Interviewer: A phenylalanine in a loop marks this site on the target, the chi subunit of DNA polymerase III from Candidatus Paracaedibacteraceae. The binder is a nanobody, and both chains are numbered sequentially, without an antibody scheme.

Target: MDVAFYHLTVTPLEKALPKLVEKIYLNGLRALIVCDSQERLETLNSVLWTFSPTSFIPHGFVGDPLRHPVWLSLSADNINKAEVVIVLNGAMIPDNGFDRCMDMFDGNNPDTVHNARDRYKSYRDRDFKLTYWKQNDKGAWGQG

Starting nanobody: EVQLVESGGGLVQAGGSLRLSCVASGITLKGNNVAWYRQPPGNERDWVATIYGDRTFYADSVKGRFTVSRDNAKNTLYLQMNSLEPEDTATYYCWDEYNGIWGQGTLVTVSS

Computed backbone of the complex, before any changes:
């Protein structure tokens, strides 16, 4: 499993996530989004409906997971057969059920950064292929 | 210890009925996204029905025949299965999204 860390510094999760999810969907891939709270899940469900008025990402969090190429959950269970898992603020550590993991976290919270460092060590000790992205002062992603 | 335990499976003739139960221990099901799945012999696990708050959702293959419900006082999820068909033969599992746990399953066999 390849793991990519996304260290947010200047944009909130709700602005950064839809663009990444759109790229996954347009590449014909399925995604599972593991949310850190029910409130976050409901906010992102709404944001994914409205972030682009000329296109949208089919997604869901209830009903048949297989009908939804993008699934929102509080659990890392791969019930929608996703190739990519996106974990928000270390909500739940995924198993080996995915091709790629995107570990997105709020870099403005010291506890969240500390916990992300611990996850990084854990993945490295499991010999996963790791990539690390950090926002610069303008919000662009740079490899760190 | 957190557990989901299914029961009520068995052998039934086509056209018959069964009621499955899923009893939760160490957690409360109220308010959670809770679902029934089934795994037919030699196949992958398929979604059957979901209850979330007061809302219920059903797979097309079971709509009108199956009813999902929850008894909060007994901390129990139910699946009422009517007009059973041989294609309904599977091991039935309950799943709780909030805790990320599955039950052990209960086998339903529908004979013609």
């Amino acid at each position: 499993m390849d793991v990519a860390f996304y260290h947010l510094t200047v944009t909130p999760l709700e602005k950064a996530l839809p663009k990444l999810v759109e790229k996954i969907y347009l590449n014909g891939l399925r995604a599972l989004i593991v949310c850190d709270s029910q409130e976050r899940l409901e906010t992102l469900n709404s944001v994914l409906w409205t972030f682009s008025p000329t296109s949208f990402i089919p997604h869901g969090f209830v009903g048949d997971p297989l009908r939804h190429p993008v699934w929102l959950s509080l659990s890392a269970d791969n019930i929608n057969k996703a190739e990519v898992v996106i974990v928000l603020n270390g909500a739940m550590i995924p198993d080996n059920g995915f091709d790629r993991c995107m570990d997105m976290f709020d870099g403005n919270n010291p506890d969240t950064v500390h916990n992300a460092r611990d996850r990084y060590k854990s993945y490295r000790d499991r010999d996963f292929k790791l990539t690390y992205w950090k926002q610069n002062d303008k919000g662009a992603w740079g490899q760190g | 210890e957190v557990q989901l335990v299914e029961s009520g499976g068995g052998l039934v003739q086509a056209g018959g009925s069964l009621r499955l139960s899923c009893v939760a221990s160490g957690i409360t099901l109220k308010g959670n996204n809770v679902a029934w799945y089934r795994q037919p012999p030699g196949n992958e696990r398929d979604w059957v029905a979901t209850i979330y708050g007061d809302r219920t959702f059903y797979a097309d293959s079971v709509k009108g025949r199956f009813t999902v419900s929850r008894d909060n006082a007994k901390n129990t999820l139910y699946l009422q299965m009517n007009s059973l068909e041989p294609e309904d033969t599977a091991t039935y599992y309950c799943w709780d999204e909030y805790n990320g746990i599955w039950g052990q399953g209960t086998l339903v066999t529908v004979s013609s």

How do they meet?

Designer: The nanobody lies across that residue, the target's Phe61, and the stretch from Ser73 to Lys81. Every structure and binding effect here is a computed prediction, not an experimental finding.

Interviewer: Take the swap E97F in the binder's CDR3.

Designer: Glu97 hydrogen-bonds to the target's Ser73 and the Leu74 backbone. Predicted affinity falls sharply. The phenylalanine rests against the target's Leu41, Phe61, Ser73 and Leu74, but the hydrogen bonds go and the nanobody shifts. Greasy contact seems a poor substitute here.

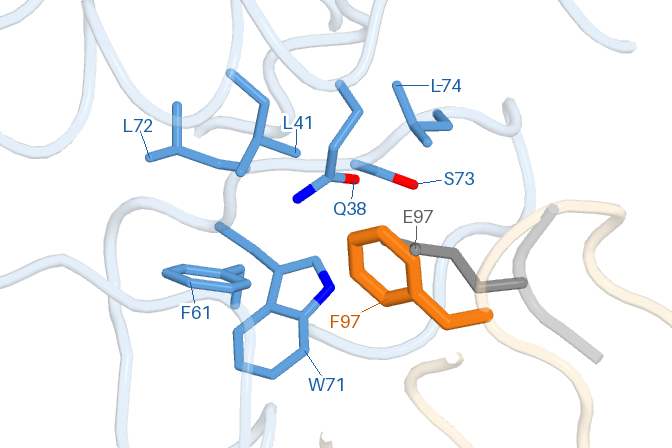
E97F near the target's Phe61, Ser73 and Leu74, with the old side chain gray, the new one orange and target residues blue. Throughout, dashed lines are the polar contacts of just the one model drawn; some don't hold up in repeat predictions, and the text doesn't count them.

Interviewer: What about W95E with G100L, also in CDR3?

Designer: Trp95 hydrogen-bonds to the target's Asp77 and covers Ile79, while Gly100 grazes Ser75 and Asp77. The design is far inferior by the score, with no reliable pose. Charge repulsion from Asp77 or crowding by the leucine could be responsible.

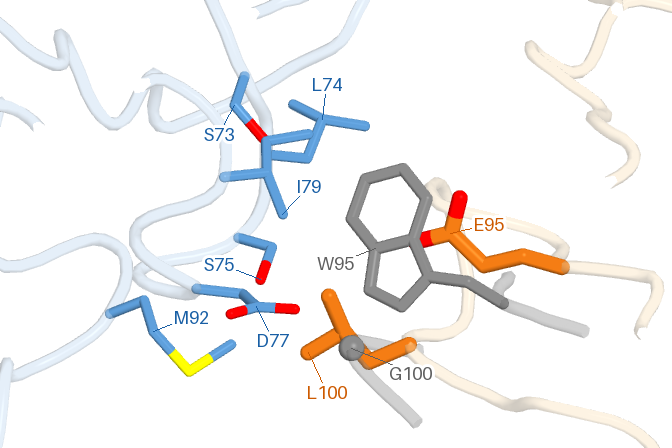
W95E and G100L beside the target's Ser75, Asp77 and Ile79.

Interviewer: And Y98K?

Designer: Tyr98 leans on the target's Leu74. Predicted affinity rises, so this becomes the parent sequence. Lysine keeps that contact, probably through its hydrocarbon stem, while the binder's Phe57 loses touch with the target's Gly63. The contacts don't explain the gain.

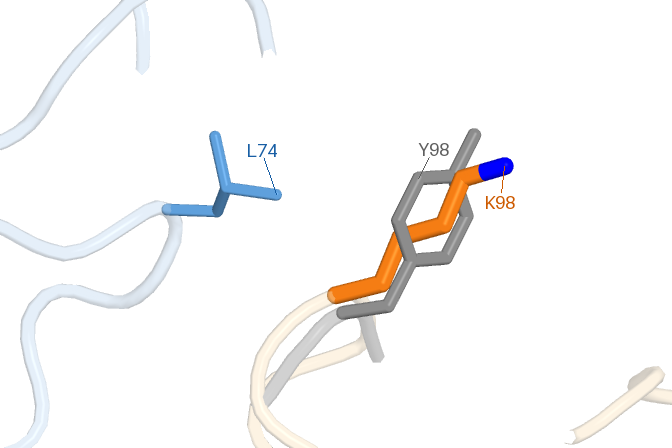
Y98K next to the target's Leu74.

Interviewer: How does E97Y fare?

Designer: In this parent sequence, Glu97 hydrogen-bonds to the target's Ser73 and lies against Leu74. The swap underperforms badly in silico. No convincing pose emerges, suggesting that a ring is too bulky even with a hydroxyl.

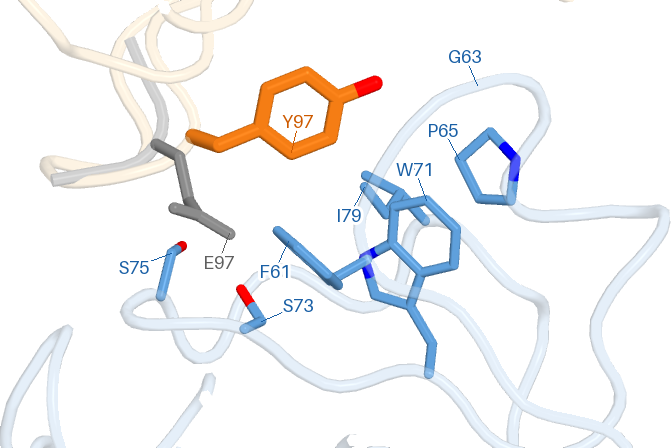
E97Y with the target's Phe61, Trp71 and Ser73.

Interviewer: And E97K?

Designer: It replaces the same partner of the target's Ser73, and predicted affinity falls steeply. The pose is again uncertain. Lysine is long and cannot accept a hydrogen bond, either of which may matter.

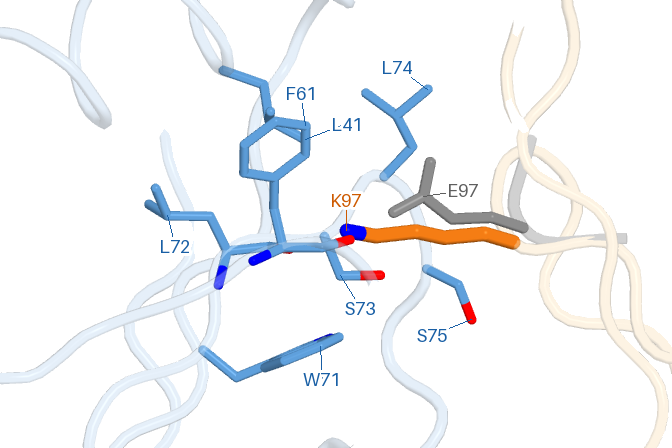
E97K laid onto the earlier design's pose, near the target's Ser73 and Leu74.

Interviewer: What happens with N33L plus E97Q?

Designer: Asn33, in CDR1, hydrogen-bonds to the backbone of the target's Phe61, and Glu97 to Ser73. The pair outperforms in silico and is carried forward. Leu33 now rests on Phe61, and Gln97 on Ser73 and Leu74, without those bonds. Leucine may suit the aromatic neighbour, and glutamine keeps glutamate's shape without its charge, but neither can be credited alone.

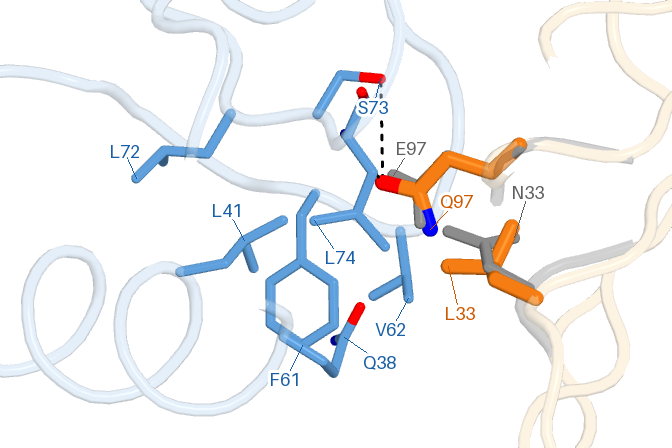
N33L and E97Q by the target's Phe61, Ser73 and Leu74.

Interviewer: What does G100S do?

Designer: Gly100 only brushes the target's Ser75 and Asp77. The design is superior by the score and becomes the parent sequence. Serine hydrogen-bonds to both and touches Met92. The binder's Trp95 also reaches Ser75, and its Trp102 bonds to Asp77. A small hydroxyl seems to fill a polar gap and settle its neighbours.

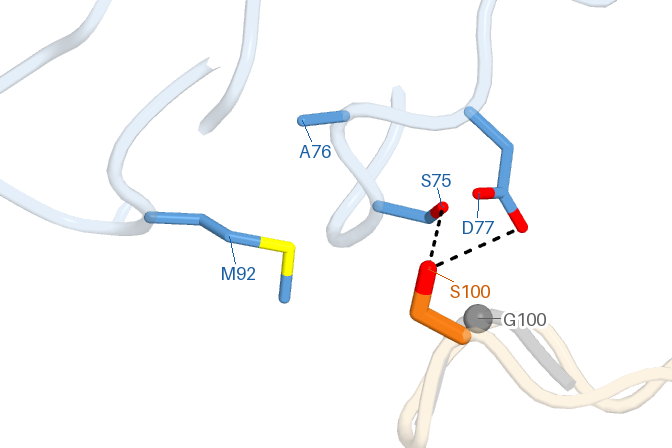
G100S among the target's Ser75, Asp77 and Met92.

Interviewer: Over in CDR2, F57Y?

Designer: Phe57 sits against the target's Val62. Predicted affinity is essentially unchanged, and the parent sequence stays. Tyrosine makes the same contact, its hydroxyl apparently adding nothing.

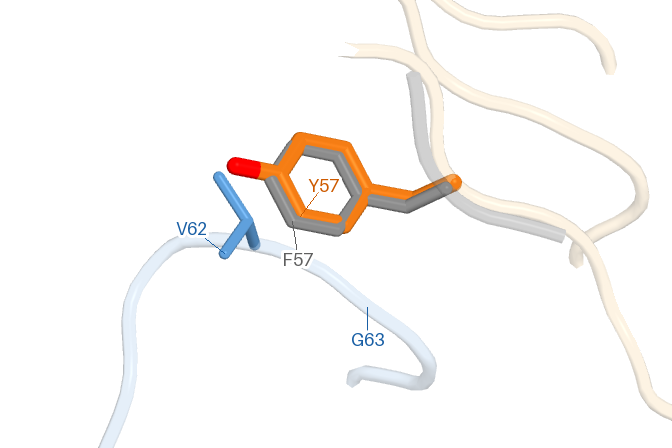
F57Y beside the target's Val62 and Gly63.

Interviewer: Consider Y52P with S100K.

Designer: Tyr52 hydrogen-bonds to the target's helical Gln38 and Glu42 and touches Phe61, while Ser100 bonds to Ser75 and Asp77. The design underperforms heavily in silico and has no dependable pose. Proline lacks the ring and hydroxyl of tyrosine, and lysine may not fit, so either could be the cause.

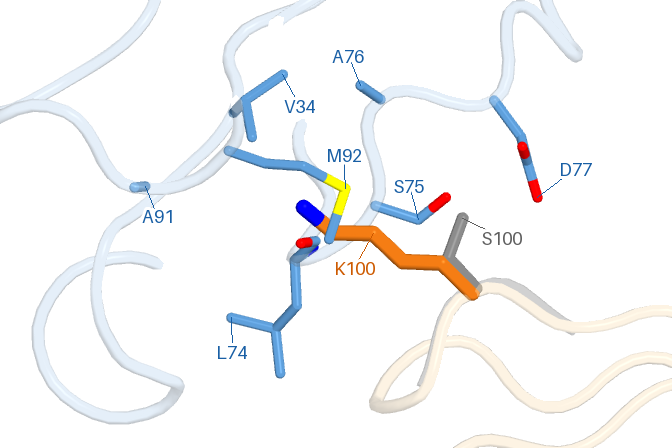
S100K laid onto the earlier design's pose, near the target's Ser75, Asp77 and Met92.

Interviewer: And S100Y alone?

Designer: Ser100 nestles against the target's Ser75, Asp77 and Met92. With tyrosine there, predicted affinity falls a long way. No trustworthy pose remains, which suggests room for a hydroxyl only on a short side chain.

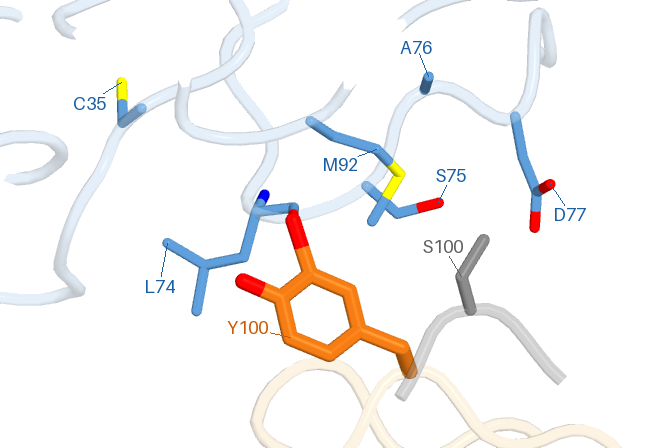
S100Y with the target's Ser75, Asp77 and Met92.

Interviewer: What of L33T?

Designer: By now Leu33 only skims the target's Phe61 and Val62. The swap is inferior by the score. Threonine makes no lasting contact, and although the binder's Tyr52 gains Val62, CDR3 loses packing against Leu74 and Ser75. Leucine may help indirectly, by supporting that loop.

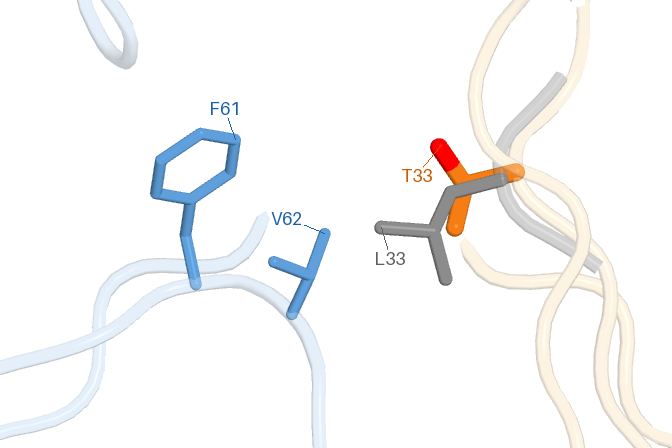
L33T near the target's Phe61 and Val62.

Interviewer: Suppose V34L accompanies F57Y.

Designer: The binder's Val34 has no stable target contact, and Phe57 meets the target's Val62. The design performs on a par in silico and is not kept. Leu34 also stays clear, and Tyr57 keeps Val62, so the interface seems indifferent.

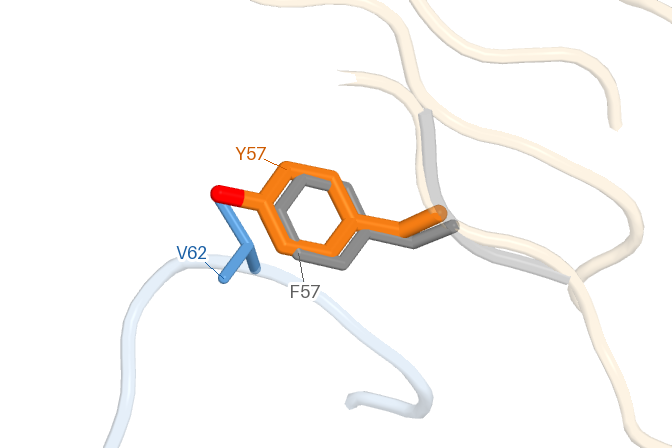
F57Y against the target's Val62.

Interviewer: How about Q97E with K98N?

Designer: In the current parent sequence, Gln97 hydrogen-bonds to the target's Ser73 and the Leu74 backbone, and Lys98 lies along Leu74. Predicted affinity falls. Glutamate keeps the Ser73 bond but loses the backbone one, and asparagine hardly reaches Leu74. Either loss could matter.

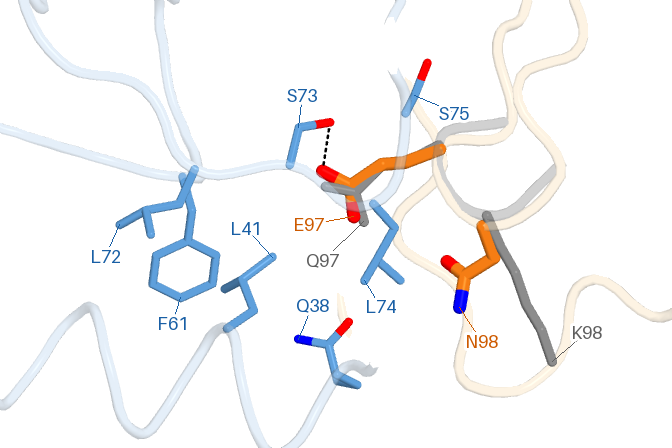
Q97E and K98N by the target's Ser73 and Leu74.

Interviewer: And G53D with D54G?

Designer: Neither CDR2 residue makes a consistent target contact. The design is level by the score, so the parent sequence stands. The new residues stay clear too, and moving the charge by one position probably goes unfelt.

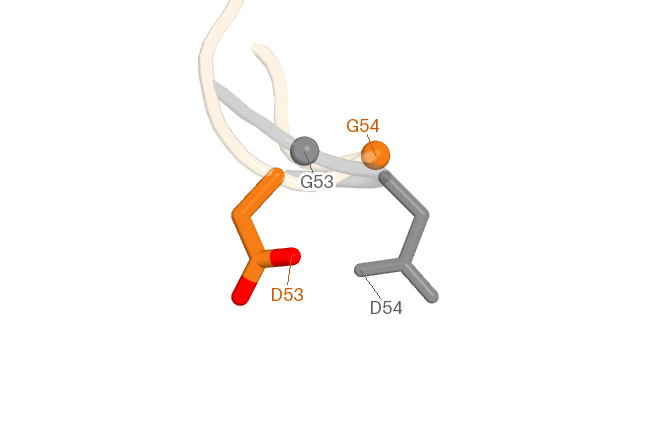
G53D and D54G, with no target residue close enough to draw.

Interviewer: What follows from Y52I with F57Y?

Designer: Tyr52 bonds to the target's Gln38 and Glu42, and Phe57 touches Val62. There is a large fall in predicted affinity, and no credible pose. Since F57Y alone is neutral, the likely cause is isoleucine, which cannot make those hydrogen bonds.

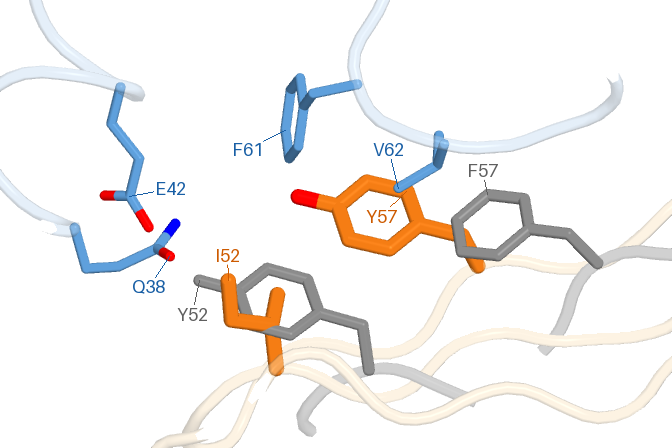
Y52I and F57Y with the target's Gln38, Glu42, Phe61 and Val62.

Interviewer: And Q97E paired with K98T?

Designer: Gln97 bonds to the target's Ser73 and the Leu74 backbone, with Lys98 resting on Leu74. This design underperforms in silico. The backbone bond again disappears, and threonine scarcely meets Leu74. The restored charge and the shorter side chain can't be separated as causes.

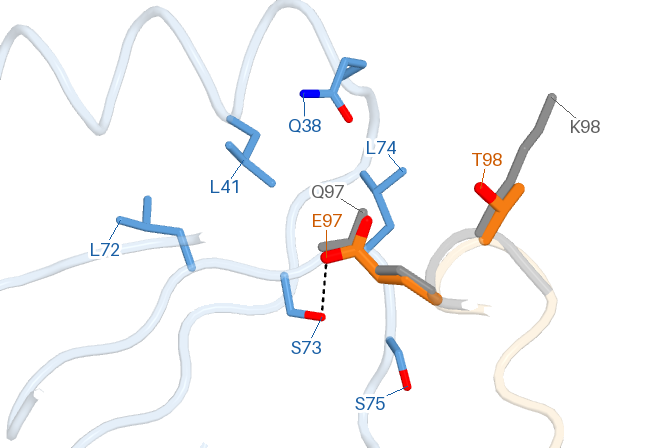
Q97E and K98T near the target's Ser73 and Leu74.

Interviewer: What about Y52H?

Designer: Tyr52 links the target's Gln38 and Glu42 while contacting Phe61. Histidine is inferior by the score. It only grazes Gln38 and Phe61, the hydrogen bonds vanish, and the binder's Ser100 loses packing on Ser75. The smaller ring may preserve the pose yet fall short of the helix.

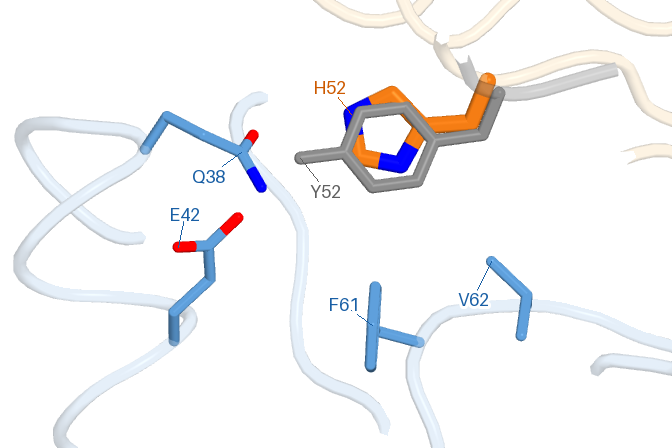
Y52H facing the target's Gln38, Glu42 and Phe61.

Interviewer: Which design comes out best overall?

Designer: The one carrying N33L, E97Q, Y98K and G100S. It is far superior to the start by the score, and its predicted interface is confident.

Final nanobody: EVQLVESGGGLVQAGGSLRLSCVASGITLKGNLVAWYRQPPGNERDWVATIYGDRTFYADSVKGRFTVSRDNAKNTLYLQMNSLEPEDTATYYCWDQKNSIWGQGTLVTVSS

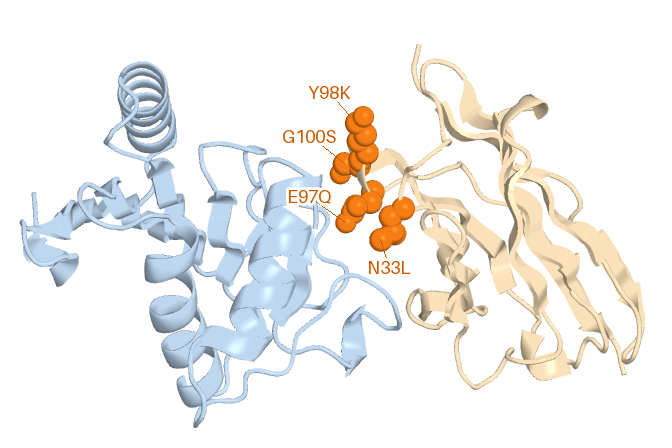
The whole final complex, with the target pale blue, the binder pale orange and the side chains that differ from the start as orange spheres.

Interviewer: So what does this target want from a binder?

Designer: The predictions favor tyrosine at binder position 52, long enough to bond with the target's Gln38 and Glu42. In CDR3 they favor a small hydroxyl at 100 for Ser75 and Asp77, and a medium-sized polar residue at 97 for Ser73 and Leu74. Glutamine there and lysine at 98 make the best pairing seen, though glutamine's benefit is never isolated. Leucine is preferred to threonine at 33, and either phenylalanine or tyrosine serves at 57.

The binder's Trp95 and Trp102 cover the target's Ile79 and bond to Asp77. Its framework Trp47 lies over Gly63 to Pro65, and its Glu44 forms a salt bridge with Lys81, though none of these four is changed on its own. The predictions argue against rings or lysine at 97, bulk at 100, and shortening the side chain at 52.